Biochemist: The target is the YHS domain-containing (seleno)protein from Flavobacteriaceae: MKYSLLIISFFLISGCAPTSERYNLGDGYVAYGFDVVSYFEGKPVKGLDDFIVEYDGVSLKFATEAHAQTFERNPGQFLPQYGGFCAYAIAEGERVDIDPETYQILDGKLYLFYNAWGTNTLELWSREGPEILRDRADRNWSEMIK

The starting minibinder is: DDENKFIIEAAADLLKHGGKGDPEFKKEAIKLFIKAIRKNSRDKEKAKEVTEEILDFLRENGLSREIMLFINELKKLQ

A model of the two together, with the target as the first chain:
Amino acid sequence: MKYSLLIISFFLISGCAPTSERYNLGDGYVAYGFDVVSYFEGKPVKGLDDFIVEYDGVSLKFATEAHAQTFERNPGQFLPQYGGFCAYAIAEGERVDIDPETYQILDGKLYLFYNAWGTNTLELWSREGPEILRDRADRNWSEMIK
Amino acid sequence: DDENKFIIEAAADLLKHGGKGDPEFKKEAIKLFIKAIRKNSRDKEKAKEVTEEILDFLRENGLSREIMLFINELKKLQ
């Protein structure tokens, strides 16, 4: 009796969600190319083509070299939560696009929101309780990026 | 138009009477809303009016998740 031993190797595959599920891009950039550091200065502004940073497979624009360097030193501090998807939508378990000028800084973190068709989800978020919805969005996001 | 009204009312009924806790009724209602918009695809002002009417209904009824589902489907039409 002849036996051929077939060794079936199972490759361990990383469980990380693909980039398009981890980041919301507008015009090819996080936050539609708005300078994510500028939000923390209270005046979100569009970045410039001169100051593009590649990070984790996505592109960001900055208004100044100093902001680009600030981001590179601590990207997690300045990246919008939930990859830049609408925070209110993530609390509802959905990936929805945003208006880069509709935002909130909550406990030192950047949240972006959908605002179109007469529907401003920052207003819904504020009315329904930002801290409660953030806790729900954080849980949902953890599951959605597995 | 009477056909748009009928479609929107059917979707609203699914959300109010058949859609409590059942995700398939939510999906069907959203498809009906999108159908109503598509019927007006050649009349941009009418399509916008129908879209706003649907969003007003969803907001007035506190249907937050359905707003988000509808917005996602609406984006696919663009």

Structural biologist: All structures and binding changes here are computed, with none confirmed by measurement.

Biochemist: What do the binder mutations p.Glu52Gln, p.Ile71Met and p.Asn72Leu do in the first round?

Structural biologist: Predicted affinity is far lower than for the start, our initial reference. Glu52, on helix 3, only grazes target Trp117. On helix 4, Ile71 packs against target Tyr114, and Asn72 hydrogen-bonds to target Glu94 and the Arg95 backbone. Leucine cannot make those bonds, but with no reliable pose, the cause stays open.

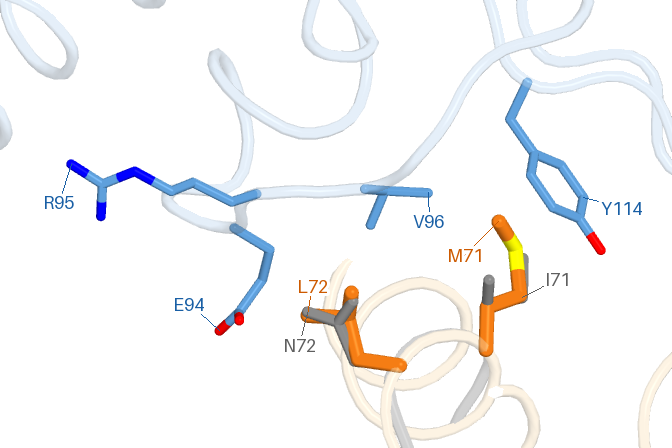
Mutations p.Asn72Leu and p.Ile71Met overlaid on the earlier pose near Glu94, Arg95 and Tyr114, with old side chains gray, new ones orange and target residues blue. Throughout, dashed lines are the polar contacts of just the one model drawn; the discussion ignores those that don't recur across predictions.

Biochemist: And p.Ile71Phe alone?

Structural biologist: It scores far below the reference, with no dependable pose. A rigid ring may be too bulky where isoleucine meets target Tyr114.

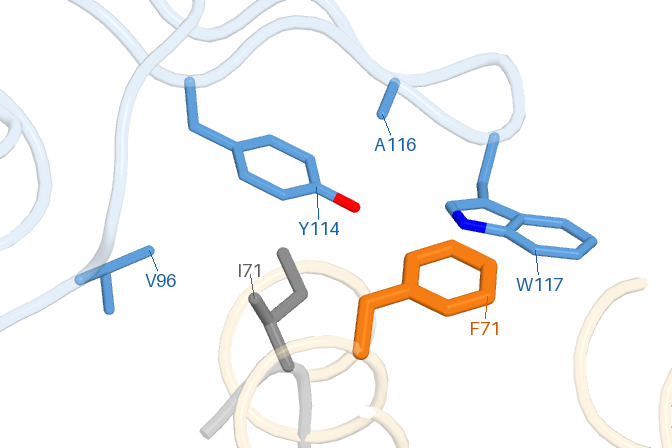
Mutation p.Ile71Phe with target Val96, Tyr114 and Trp117.

Biochemist: How about p.Thr51Tyr, p.Met68Glu and p.Leu74Trp?

Structural biologist: Predicted affinity is much lower, and placement is uncertain. The reference's Thr51 and Leu74 touch target Trp117, while its Met68 lies across target Tyr88, Ala89, Glu92, Glu94, Val96 and Thr121. Either new ring could crowd the tryptophan, or the new acid could repel the glutamates.

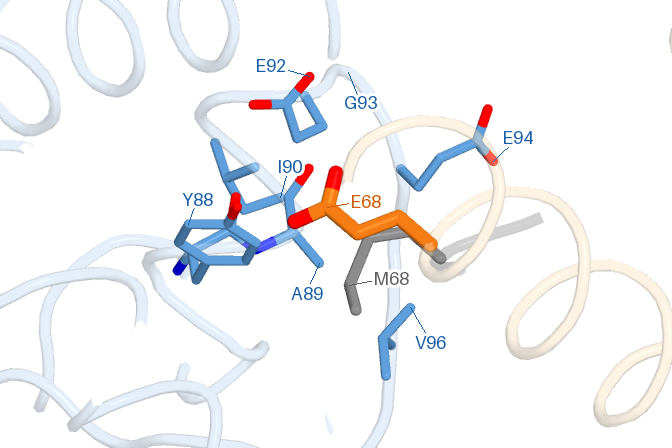
Mutation p.Met68Glu overlaid on the earlier pose, with target Tyr88, Glu92 and Glu94.

Biochemist: What does p.Leu55Phe do on helix 3?

Structural biologist: This scores above the reference and replaces it. Both side chains rest against target Trp117, but phenylalanine probably offers the indole ring a broader, flatter partner.

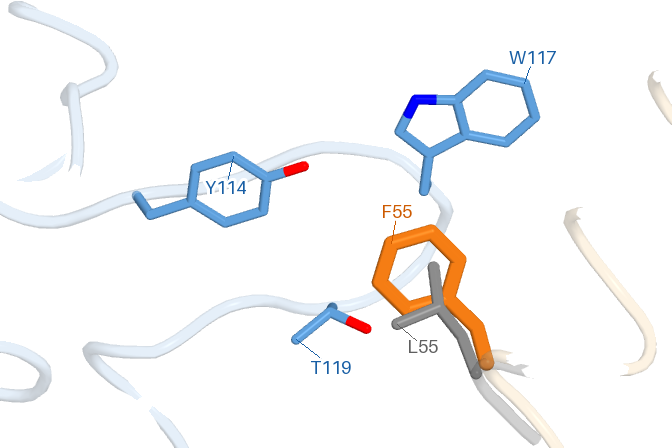
Mutation p.Leu55Phe with target Tyr114, Trp117 and Thr119.

Biochemist: And p.Arg65Met on helix 4?

Structural biologist: Predicted affinity is far lower, and no convincing pose emerges. Arginine forms a salt bridge with target Glu94 and a hydrogen bond to the target's Glu92 backbone. Methionine can supply neither, so this acidic patch seems to need a positive partner.

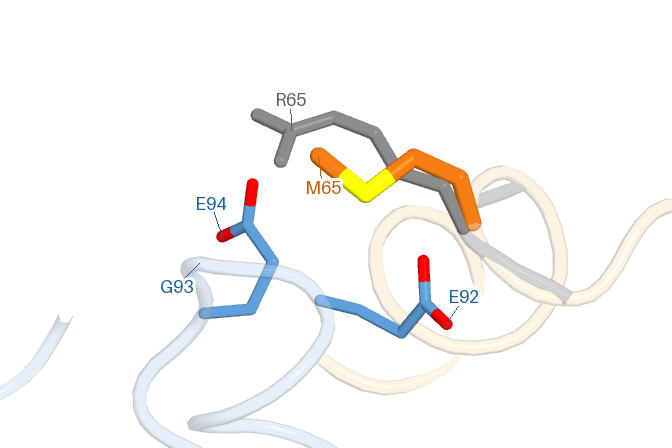
Mutation p.Arg65Met overlaid on the earlier pose, with target Glu92 and Glu94.

Biochemist: What about p.Thr51His, p.Met68Phe and p.Ile71Lys?

Structural biologist: Together they score well below the reference, without a trustworthy pose. Rings replace the threonine by target Trp117 and the flexible methionine by target Tyr88, while a charge replaces the isoleucine against target Val96 and Tyr114. Any of these might disrupt packing.

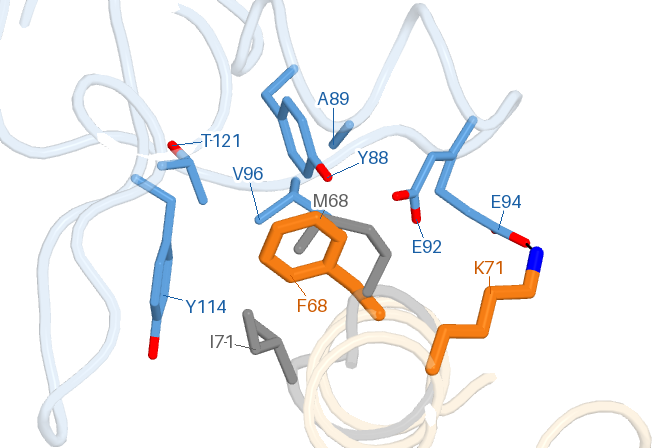
Mutations p.Met68Phe and p.Ile71Lys with target Tyr88, Val96 and Tyr114.

Biochemist: How does p.Thr51Asp fare?

Structural biologist: Its predicted affinity is much lower, and the pose is unresolved. Threonine has a methyl group to offer target Trp117, whereas aspartate would bring a charge that is probably costly to shield from water.

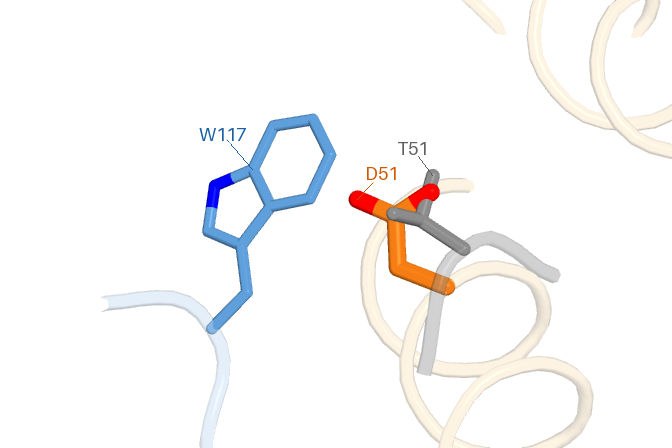
Mutation p.Thr51Asp beside target Trp117.

Biochemist: And p.Phe55Tyr with p.Arg59Trp?

Structural biologist: The pair scores far below the reference and cannot be placed reliably. Tyrosine adds a hydroxyl to the ring touching target Trp117, and tryptophan replaces the arginine that hydrogen-bonds to target Thr119. Either could be responsible.

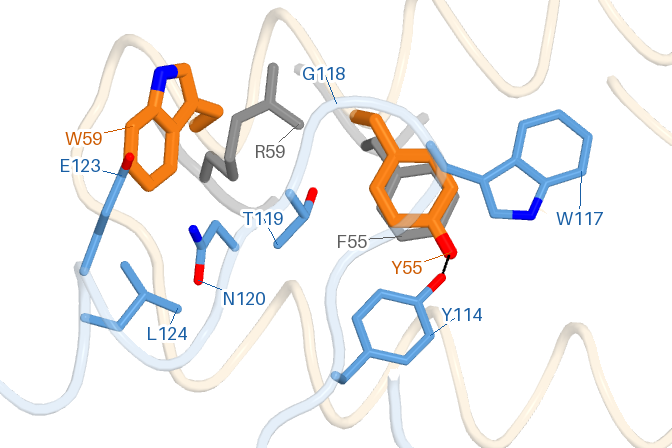
Mutations p.Arg59Trp and p.Phe55Tyr with target Trp117, Gly118 and Thr119.

Biochemist: What comes of p.Glu52Phe with p.Met68Val?

Structural biologist: Predicted affinity is higher, so both enter the reference. Phenylalanine replaces an acid against target Trp117, plausibly a better match. Valine keeps methionine's contacts with target Tyr88, Ala89, Glu92 and Glu94, but not Val96. The binder's Phe55 now reaches target Thr119, and its Arg59 bonds to the target's Gly118 backbone, although its Lys75 loses a salt bridge to target Asp97. Neither mutation can take sole credit.

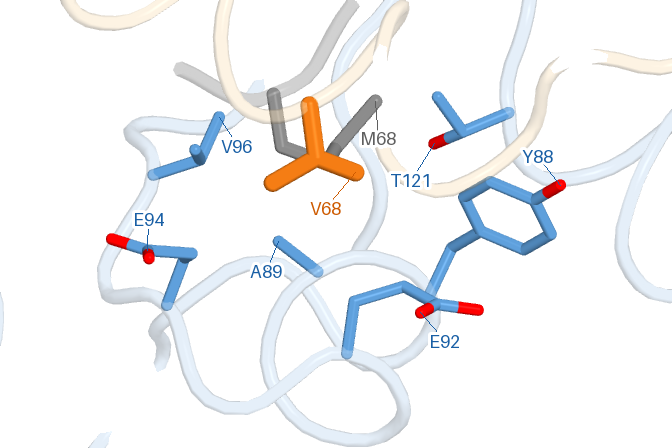
Mutation p.Met68Val with target Tyr88, Ala89, Glu92 and Glu94.

Biochemist: And p.Ser64Gly, p.Ile71Val and p.Asn72Val?

Structural biologist: The trio scores above the reference and is carried forward. Glycine gives up serine's hydrogen bonds to target Tyr88 and Glu128. Val71 still touches target Val96 and Tyr114, while Val72 trades asparagine's hydrogen bonds for packing on target Glu94. Binder Arg65 moves its salt bridge from target Glu94 to Glu92, and binder Ile67 meets target Thr119. Smaller side chains may let helix 4 settle more comfortably, though the contacts alone don't explain the gain.

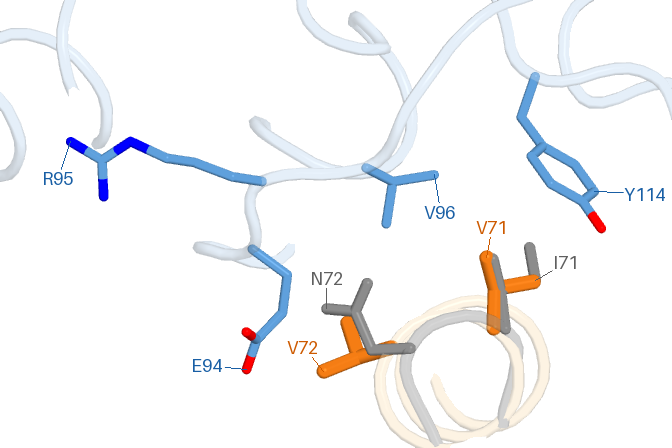
Mutations p.Asn72Val and p.Ile71Val with target Glu94, Val96 and Tyr114.

Biochemist: What happens with p.Phe52Leu and p.Phe55Leu?

Structural biologist: Predicted affinity is lower. Both leucines still touch target Trp117, but position 55 loses target Thr119, and binder Arg59 loses its bond to the target's Gly118 backbone. Leucine may cover too little of this loop.

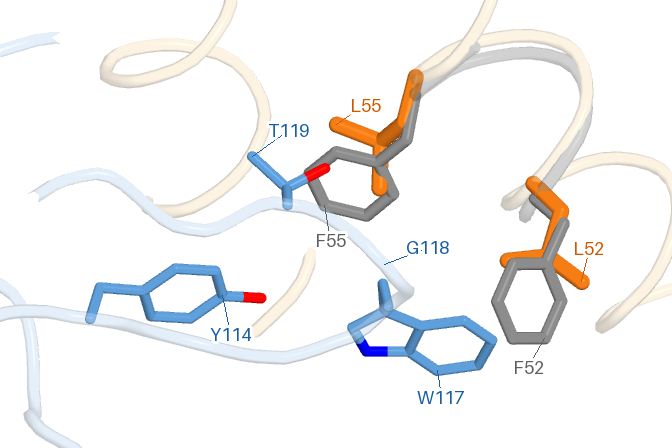
Mutations p.Phe55Leu and p.Phe52Leu with target Trp117, Gly118 and Thr119.

Biochemist: And p.Phe52Leu with p.Val71Ile?

Structural biologist: That scores about level with the reference, which stays. Leu52 keeps the contact with target Trp117, and Ile71 those with target Val96 and Tyr114. Unless the effects cancel, both swaps are tolerated, pointing to position 55 for the previous round's loss.

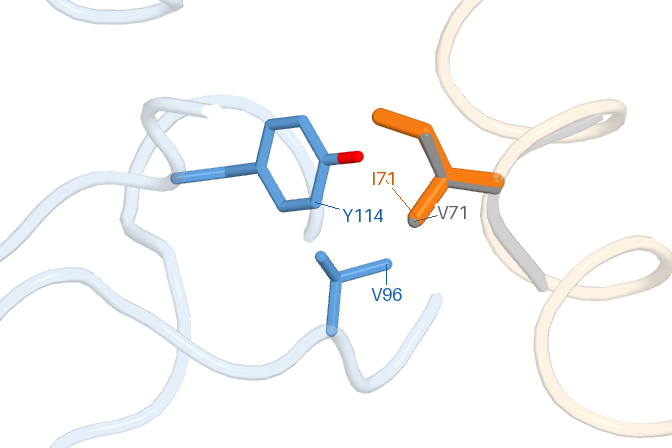
Mutation p.Val71Ile with target Val96 and Tyr114.

Biochemist: How do p.Thr51Tyr and p.Val68Arg do?

Structural biologist: They score far below the reference, with no credible pose. Arginine might seem suited to target Glu92 and Glu94, but it may be too long for valine's place against target Tyr88 and Ala89. Tyrosine could equally crowd target Trp117.

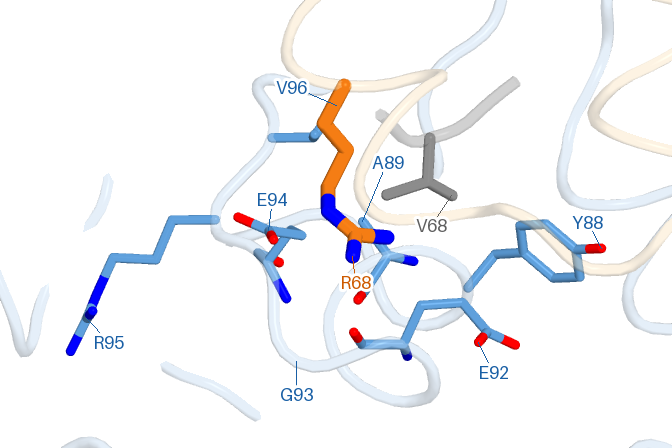
Mutation p.Val68Arg overlaid on the earlier pose, with target Tyr88, Ala89, Glu92 and Glu94.

Biochemist: What about p.Thr51Asn?

Structural biologist: Predicted affinity is lower. Asparagine still touches target Trp117, but binder Leu74 no longer does. Like aspartate, it lacks threonine's methyl group and branching near the backbone, which may help seat the tryptophan.

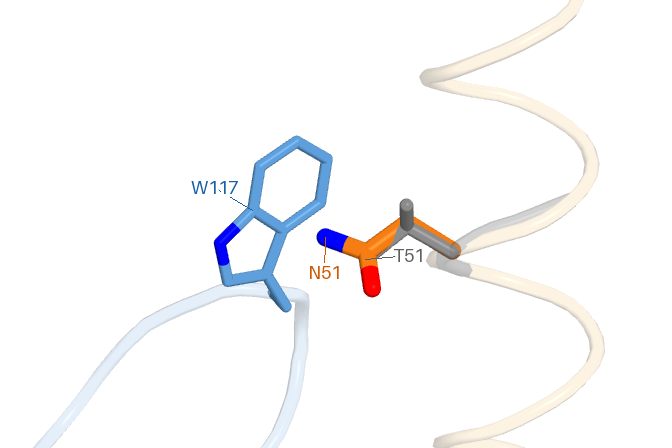
Mutation p.Thr51Asn beside target Trp117.

Biochemist: And p.Phe55Trp, p.Arg59His and p.Leu74Phe?

Structural biologist: Here predicted affinity is far lower, and the pose is in doubt. Two larger side chains may crowd target Trp117, and histidine is probably too short for arginine's bonds to target Gly118 and Thr119. The effects can't be separated.

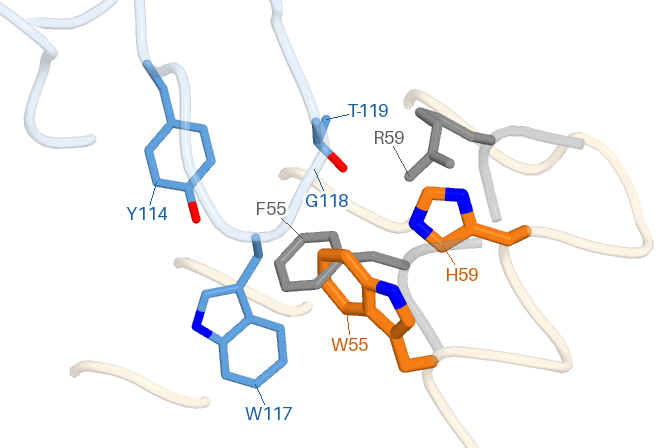
Mutations p.Phe55Trp and p.Arg59His with target Trp117, Gly118 and Thr119.

Biochemist: What do p.Phe55Leu and p.Leu74Ile give?

Structural biologist: They score below the reference. Both positions still touch target Trp117, but Leu55 again misses target Thr119. That fits the earlier preference for phenylalanine, though isoleucine may contribute.

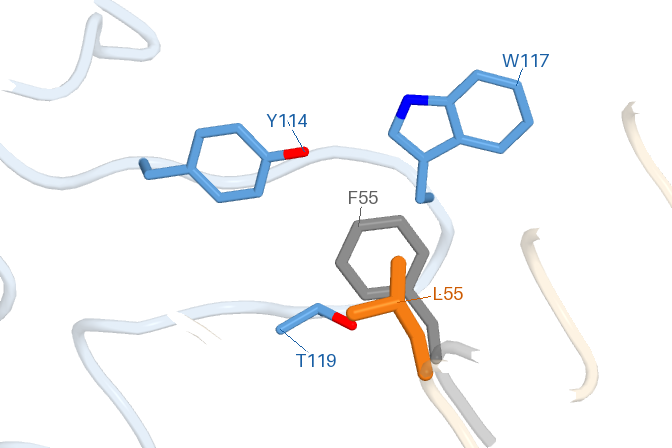
Mutation p.Phe55Leu with target Tyr114, Trp117 and Thr119.

Biochemist: Which design is best overall?

Structural biologist: The one from round ten, carrying p.Glu52Phe, p.Leu55Phe, p.Ser64Gly, p.Met68Val, p.Ile71Val and p.Asn72Val. Its predicted affinity is far higher than the start's, and its interface is modelled with confidence: DDENKFIIEAAADLLKHGGKGDPEFKKEAIKLFIKAIRKNSRDKEKAKEVTFEIFDFLRENGLGREIVLFVVELKKLQ

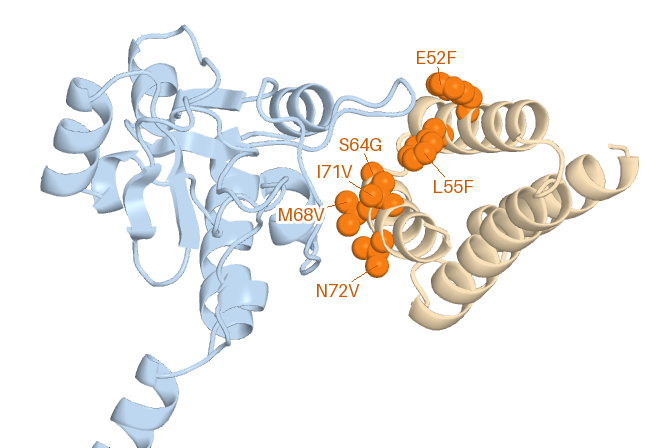
The final complex, with the target pale blue, the binder pale orange and side chains that differ from the start as orange spheres.

Biochemist: So what does this target want from a binder?

Structural biologist: The predictions favor a largely nonpolar cradle for target Trp117, built from binder Lys48, Thr51, Phe52, Phe55 and Leu74. Threonine at 51 and phenylalanine at 55 have the clearest support, while 52 seems to accept leucine. Along helix 4, they favor compact hydrophobic residues: valine at 68 against target Tyr88 and Ala89, valine or isoleucine at 71 against target Val96 and Tyr114, and valine at 72 against target Glu94. Binder Arg65 pairs with the target's glutamates, and binder Arg59 hydrogen-bonds to target Gly118 and Thr119.

They argue against aspartate or asparagine at 51, phenylalanine at 71 and removing the charge at 65. Rings at 51, 68 or 74, charges at 68 or 71, and replacing Arg59 also look unfavorable, though that evidence comes only from combined mutations.